User: The target is the molybdopterin synthase sulfur carrier subunit from a Candidatus Verstraetearchaeota archaeon: MPIRVKFLAVLKPLASSPELLVDPSINSLEQLVEYLTRTQPKQFVDRFISHESRWLRPDILVFINGVDARLLGHKSAKLSDGDEVVFLPTVHGG

The starting design is a 93-residue minibinder: GELEILSAAFEAESLKEALEKAAEFLKKKGYEASVKKLDDNRYELEVDGVKLTLTDDKEDTVAKGSANDDLRLYVAYDYDSKTAYVAFEIFKN

Folding the sequences together gives this model.
Amino acid sequence: MPIRVKFLAVLKPLASSPELLVDPSINSLEQLVEYLTRTQPKQFVDRFISHESRWLRPDILVFINGVDARLLGHKSAKLSDGDEVVFLPTVHGG
Amino acid sequence: GELEILSAAFEAESLKEALEKAAEFLKKKGYEASVKKLDDNRYELEVDGVKLTLTDDKEDTVAKGSANDDLRLYVAYDYDSKTAYVAFEIFKN
């Protein structure tokens, strides 16, 4: 089974598709984020990645099977076949 | 300081239901949580003094965050997938 990736809020219209199926040879959140950075449109990447840190913008929450990725090891959070990963940008006050 | 994160995702048929389930989740974890209807399409979620006001526009995704010195509360509801997300961050010490 693939990894199912979903983009919500402002990321949804910027992504190539609101949902993607990703090869389970990608097996960590870090690998997934690197893959998305290579494959998604520039406008998506600009909203997704912080220029300064070269990692996810700090306002983006990540849920892996409904669990916040920060509880699963952040960048090192493992991904397995059949997992669902949700990227949710937040905007304080709006 | 120590950071504790409580989070969950769950199905909900409406923004109101999403907020009620978020409050119930946090109550089960030992926090005071309540949902109040402010008017025809606005709701307030309060958790241990942190308040969020959300408008039920029935569009795409509604998401709000609010914080004080020790606590951050974030809630989102996606109308397309009928899924709610809650994160509650507690900074201890």
């Amino acid at each position: 089974m693939p990894i199912r990736v979903k983009f919500l809020a402002v990321l949804k219209p910027l992504a190539s598709s609101p949902e993607l199926l990703v090869d389970p040879s990608i097996n960590s959140l870090e690998q997934l984020v690197e893959y998305l950075t290579r494959t998604q449109p520039k406008q998506f990447v600009d909203r997704f990645i912080s220029h300064e840190s070269r990692w996810l913008r700090p306002d983006i929450l990540v849920f892996i099977n409904g669990v916040d990725a920060r509880l699963l090891g952040h960048k090192s959070a493992k991904l397995s076949d059949g997992d669902e990963v949700v990227f949710l940008p937040t905007v304080h006050g709006g | 300081g120590e950071l504790e994160i409580l989070s969950a995702a769950f199905e909900a048929e409406s923004l109101k239901e999403a907020l009620e389930k978020a409050a119930e989740f946090l109550k089960k974890k030992g926090y005071e949580a309540s949902v109040k209807k402010l008017d025809d399409n606005r709701y307030e979620l309060e958790v241990d003094g942190v308040k969020l006001t959300l408008t039920d526009d029935k569009e795409d995704t509604v998401a709000k965050g609010s914080a004080n010195d020790d606590l951050r509360l974030y809630v989102a509801y996606d109308y397309d997938s009928k899924t709610a997300y809650v994160a509650f961050e507690i900074f201890k010490n």

Where does it sit?

Advisor: Its strands cover a hydrophobic target patch formed by L8, L61, F63, V86 and L88, beside the G66–D68 loop. Binder D60, D78 and D80 form salt bridges with target K12, and binder E89 with target R70. All structures and binding changes here are computed predictions, not observations.

User: Call the best design so far the parent. How does a candidate with binder edits S7N, K64E and V75A compare in affinity?

Advisor: Its predicted affinity is lower. N7 trades serine's hydrogen bond to the target D68 backbone for one to G66, and rests against target F63 and D68. E64 loses target G94, while binder position 75 has no lasting contact either way. No single edit can be blamed.

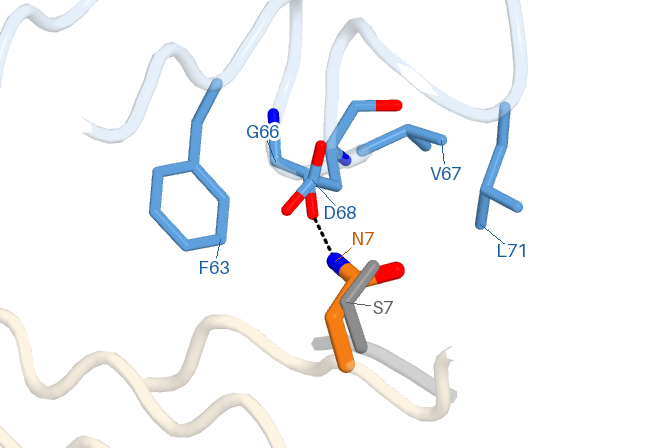
S7N near target G66 and D68, with the old side chain gray, the new orange and target residues blue. Only one of the repeated predictions is pictured each time, with dashes for its possible hydrogen bonds; the text goes by what most predictions agree on, which may be fewer bonds.

User: Is the Y85F candidate a stronger binder?

Advisor: No, it is predicted to bind about as well. Both rings lie against target L8, F63, V86 and L88, suggesting the hydroxyl is dispensable here. The parent stays.

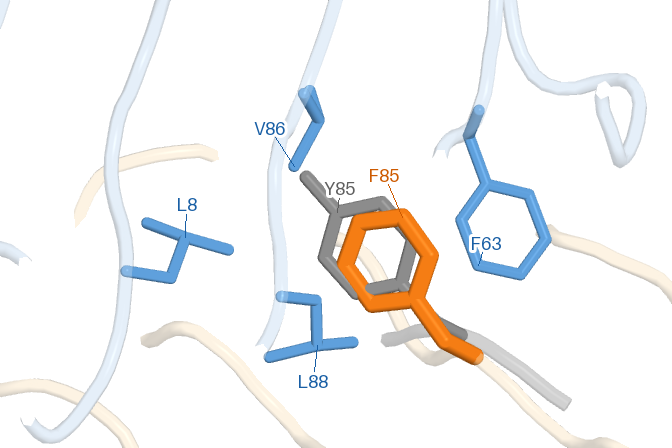
Y85F among target L8, F63, V86 and L88.

User: Any binding benefit from I5W with Y74Q?

Advisor: None, the pair is a predicted liability. W5 keeps target R70 and adds L71. Q74 still touches target L61 and T90, and gains hydrogen bonds to T90 and the D59 backbone. These may not repay the lost aromatic ring, though either edit could be responsible.

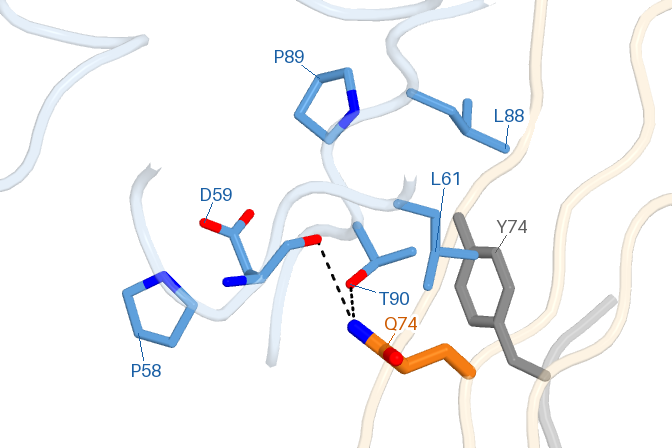
Y74Q near target D59, L61 and T90.

User: Do A63L, Y74F and E89Q enhance affinity?

Advisor: No, predicted affinity is diminished. Q89 loses the salt bridge to target R70, F74 keeps target T90 but loses L61, and L63 only grazes the target. The missing charge pair is a plausible contributor.

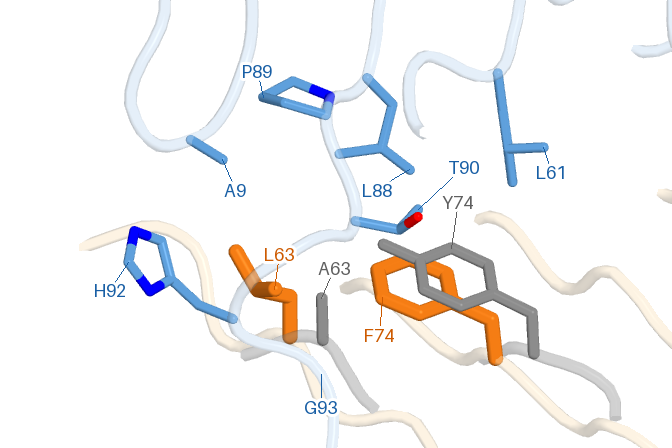
Y74F and A63L near target L61, T90 and H92.

User: Does S7M tighten or loosen the modelled complex?

Advisor: It loosens it greatly. Serine hydrogen-bonds to the target D68 backbone, whereas the methionine candidate cannot be placed reliably. A long side chain probably lacks room against this loop.

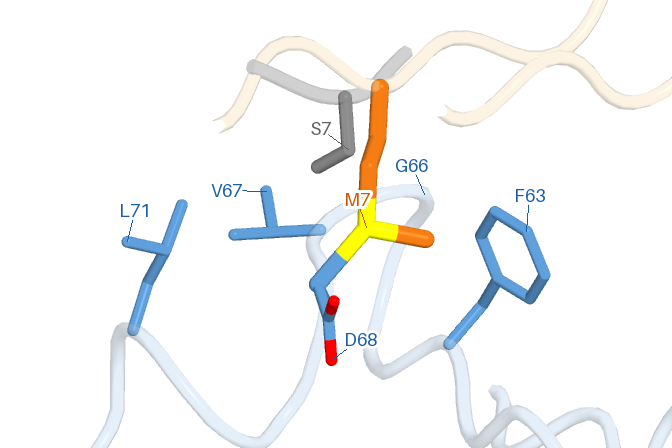
S7M beside target G66, V67 and D68.

User: Imagine the parent with only S7A and A8K. How does affinity compare?

Advisor: It is predicted to be roughly unchanged, so neither edit is kept. A7 replaces the hydrogen bond to target D68 with simple contact, and K8, like alanine, just brushes target F63 and G66. Fit at binder position 7 seems to matter more than that bond.

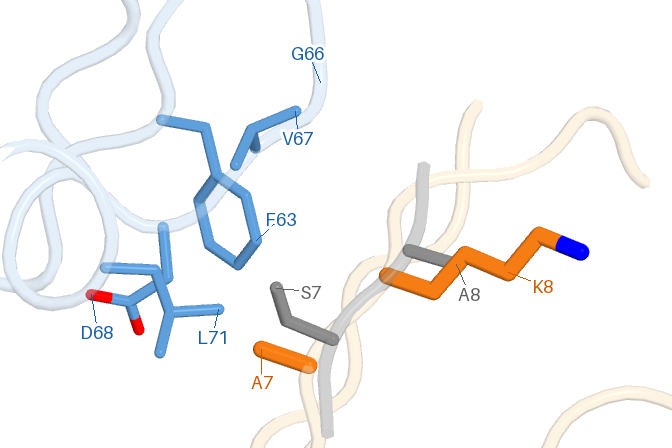
S7A and A8K near target F63, G66 and D68.

User: Does I5L make a stronger binder?

Advisor: No, predicted binding is similar, and the parent stays. Isoleucine touches target R70, and leucine also reaches D68 and L71, so extra contact need not mean a gain.

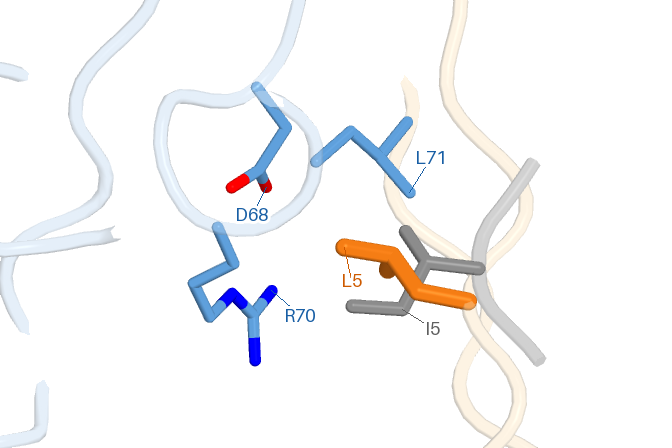
I5L beside target D68, R70 and L71.

User: Is there a benefit from S7I, Y74S and E89Q?

Advisor: None, they are a large predicted liability, with no dependable placement to inspect. Branching beside the target D68 loop, removing the ring from target L61 and T90, and neutralizing the partner of target R70 could each contribute.

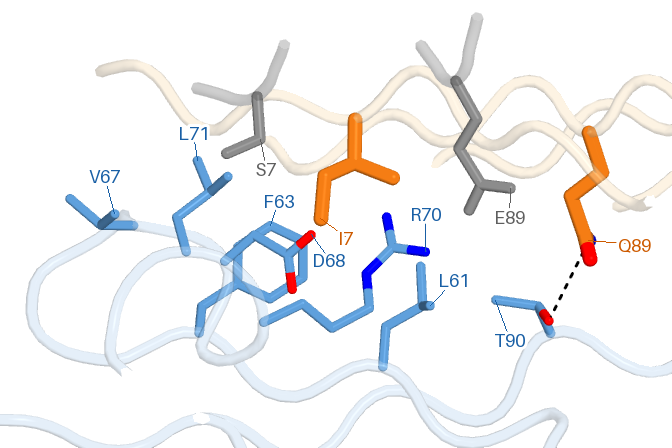
S7I and E89Q near target D68 and R70.

User: Does the candidate with I5Y and T61V show enhanced affinity?

Advisor: No, its computed affinity is diminished. Y5 keeps target R70 and adds L71. V61 lacks threonine's hydroxyl and loses both the backbone hydrogen bond and the packing at target A9. That loss may outweigh new contacts from binder V62 to target L88 and T90.

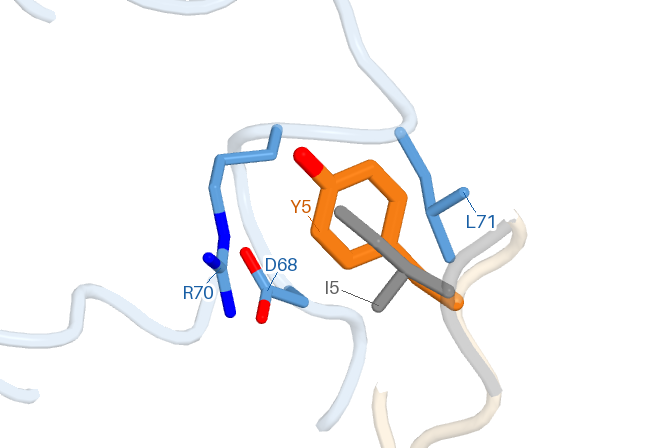
I5Y beside target R70 and L71.

User: Does L26F tighten or loosen the complex?

Advisor: It tightens the modelled complex, and this candidate becomes the parent. Position 26, in the binder's first helix, has no lasting target contact with either side chain. The binder shifts: its I5 gains target D68, its V62 meets target L88, and its Y85 hydrogen-bonds to target K6, while packing against target A9 and G94 is lost. The effect appears indirect, and the contacts leave its cause unclear.

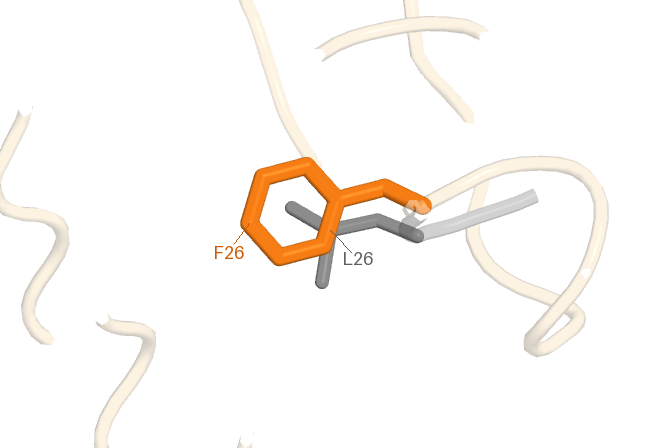
L26F, with no target residue close enough to draw.

User: How does affinity compare if this parent takes S7M and A8S?

Advisor: It is predicted to be far lower, with no trustworthy bound arrangement. The parent's S7 bonds to the target D68 backbone, while its A8 hardly reaches the target. Methionine is the likely cause, given its earlier effect alone.

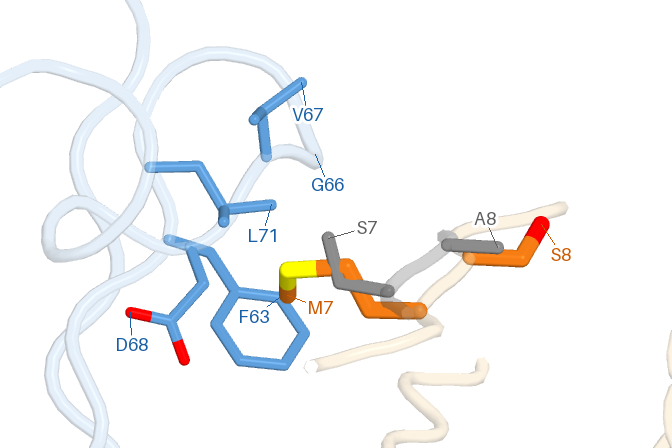
S7M and A8S near target F63, G66 and D68.

User: Is the candidate with S7P and S66A stronger?

Advisor: No, it is predicted to be much weaker. P7 touches target D68 and L71 but loses serine's hydrogen bond, and binder position 66 makes no lasting contact before or after. Proline, lacking a backbone NH, may also disturb the binder's first strand.

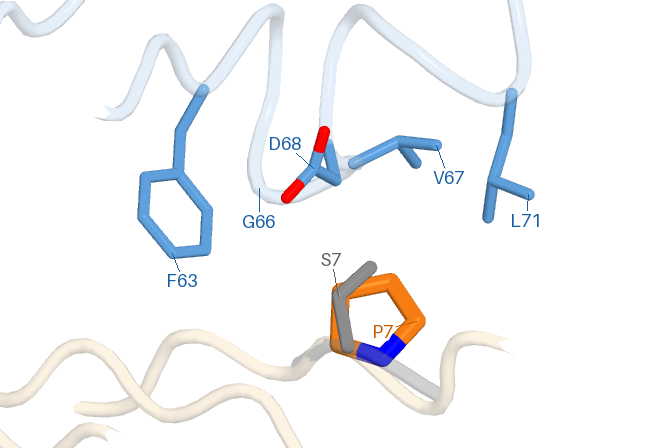
S7P beside target D68 and L71.

User: Any benefit from I5V, S7D and Y85E?

Advisor: None, the set is a severe predicted liability and yields no reliable structure of the complex. V5 shortens a side chain that meets target D68, R70 and L71. D7 would put a like charge near target D68, and E85 would replace a ring with a charge against target L8, F63 and V86. Both acids look unfavorable, though neither is isolated.

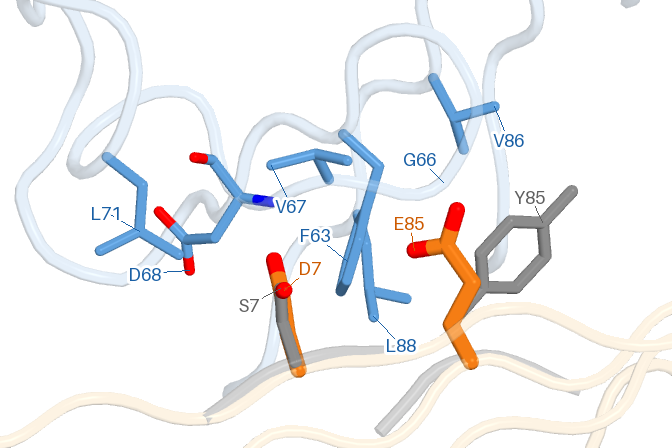
Y85E and S7D laid onto the parent's pose, near target F63, D68 and V86.

User: Do S7N, K64E and A87V enhance affinity over the parent?

Advisor: Yes, predicted affinity is enhanced, and all three carry forward. N7 hydrogen-bonds to the backbones of target G66 and D68, where serine bonds only to D68. V87 settles against target L61 and F63, where alanine offers little contact, and E64 has no lasting partner. S7N and K64E also occur in the first, losing candidate, which points toward V87, but that candidate also has V75A and lacks L26F.

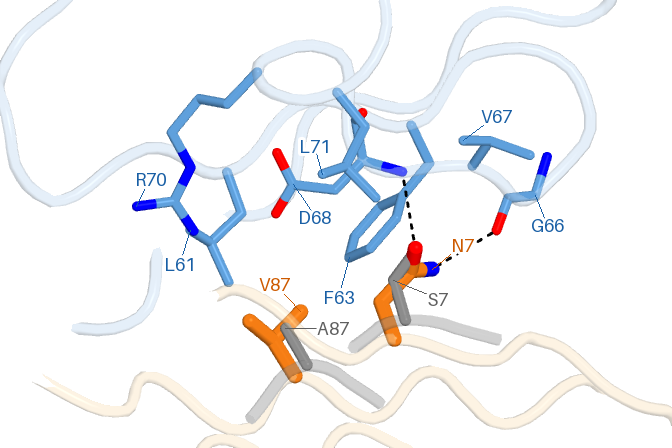
S7N and A87V near target L61, F63, G66 and D68.

User: In the model, does E89Y tighten or loosen the complex?

Advisor: It loosens the modelled complex sharply. The salt bridge to target R70 gives way to a hydrogen bond with target D68, and binder N7, A9 and V87 each lose some packing. Lost charge and added bulk may both matter.

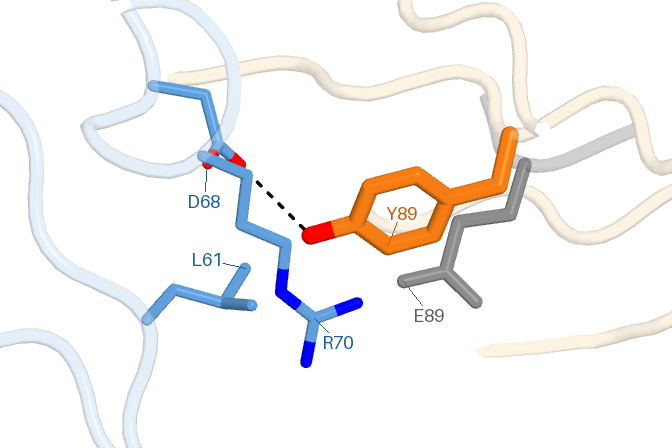
E89Y near target L61, D68 and R70.

User: Suppose only N7Q differs from the parent. How does affinity compare?

Advisor: Predicted affinity is far lower. Q7 keeps the backbone bond to target D68 and reaches L71, but loses the bond to G66. One extra methylene apparently spoils the amide's fit to the loop.

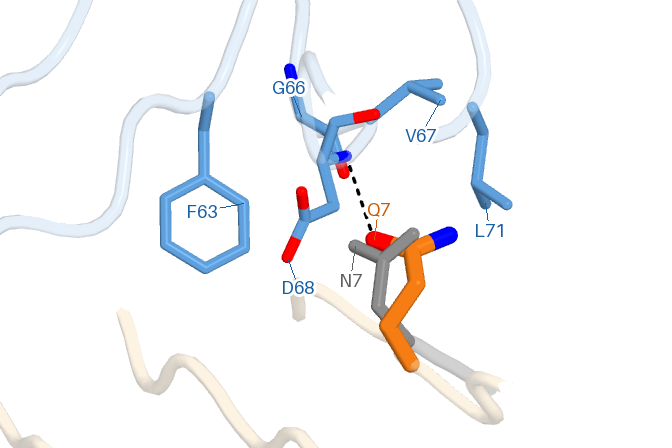
N7Q beside target G66, D68 and L71.

User: Do A63V and S66A make a stronger binder?

Advisor: Yes, it is predicted to be stronger, and both edits are kept. Where alanine has no lasting contact, V63 lies against target L88 and T90 and makes a backbone hydrogen bond to H92. Binder T61 regains target A9, although binder D60 loses its salt bridge to target K12. Binder A66 has no lasting contact, so V63 is the likelier contributor.

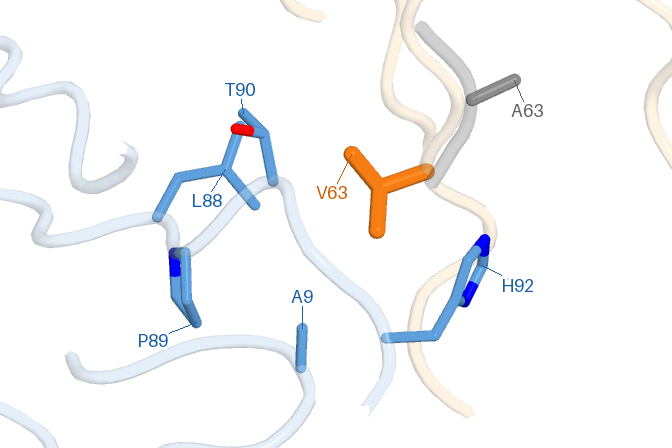
A63V near target L88, T90 and H92.

User: Which design is best overall?

Advisor: That candidate, which carries S7N, L26F, A63V, K64E, S66A and A87V and is predicted to bind far better than the start: GELEILNAAFEAESLKEALEKAAEFFKKKGYEASVKKLDDNRYELEVDGVKLTLTDDKEDTVVEGAANDDLRLYVAYDYDSKTAYVVFEIFKN

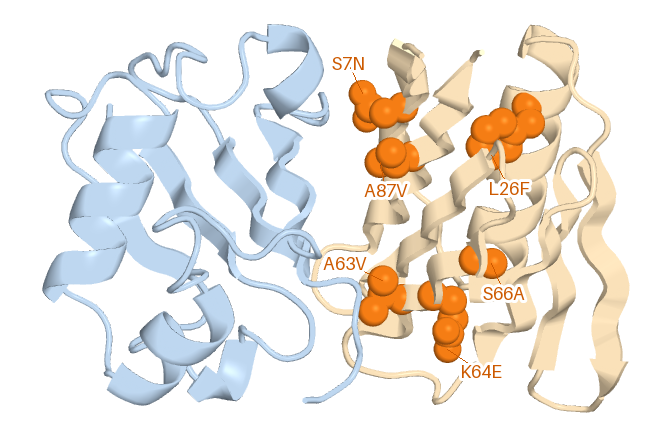
The final complex, target pale blue and binder pale orange, with side chains that differ from the start as orange spheres.

User: What does this target want from a binder?

Advisor: The predictions favor hydrophobic cover for the target's strands: an aromatic ring at binder position 85, tyrosine at 74, and compact valines at 63 and 87, though the evidence for the last three comes from combined edits. Away from the interface, they favor phenylalanine at 26.

Around that core, they favor binder E89 facing target R70 and binder T61 bonding to the target A9 backbone. Binder D78 and D80 pair with target K12 but are never varied. At binder position 5, isoleucine or leucine serves, while aromatics appear only in losing combinations.

Binder position 7 needs a close fit to the target G66–D68 loop: serine, alanine, or asparagine when it reaches both backbone partners. The predictions argue against methionine or glutamine there and, less directly, against proline, isoleucine and aspartate, as well as a charge at 85 or loss of the acid at 89.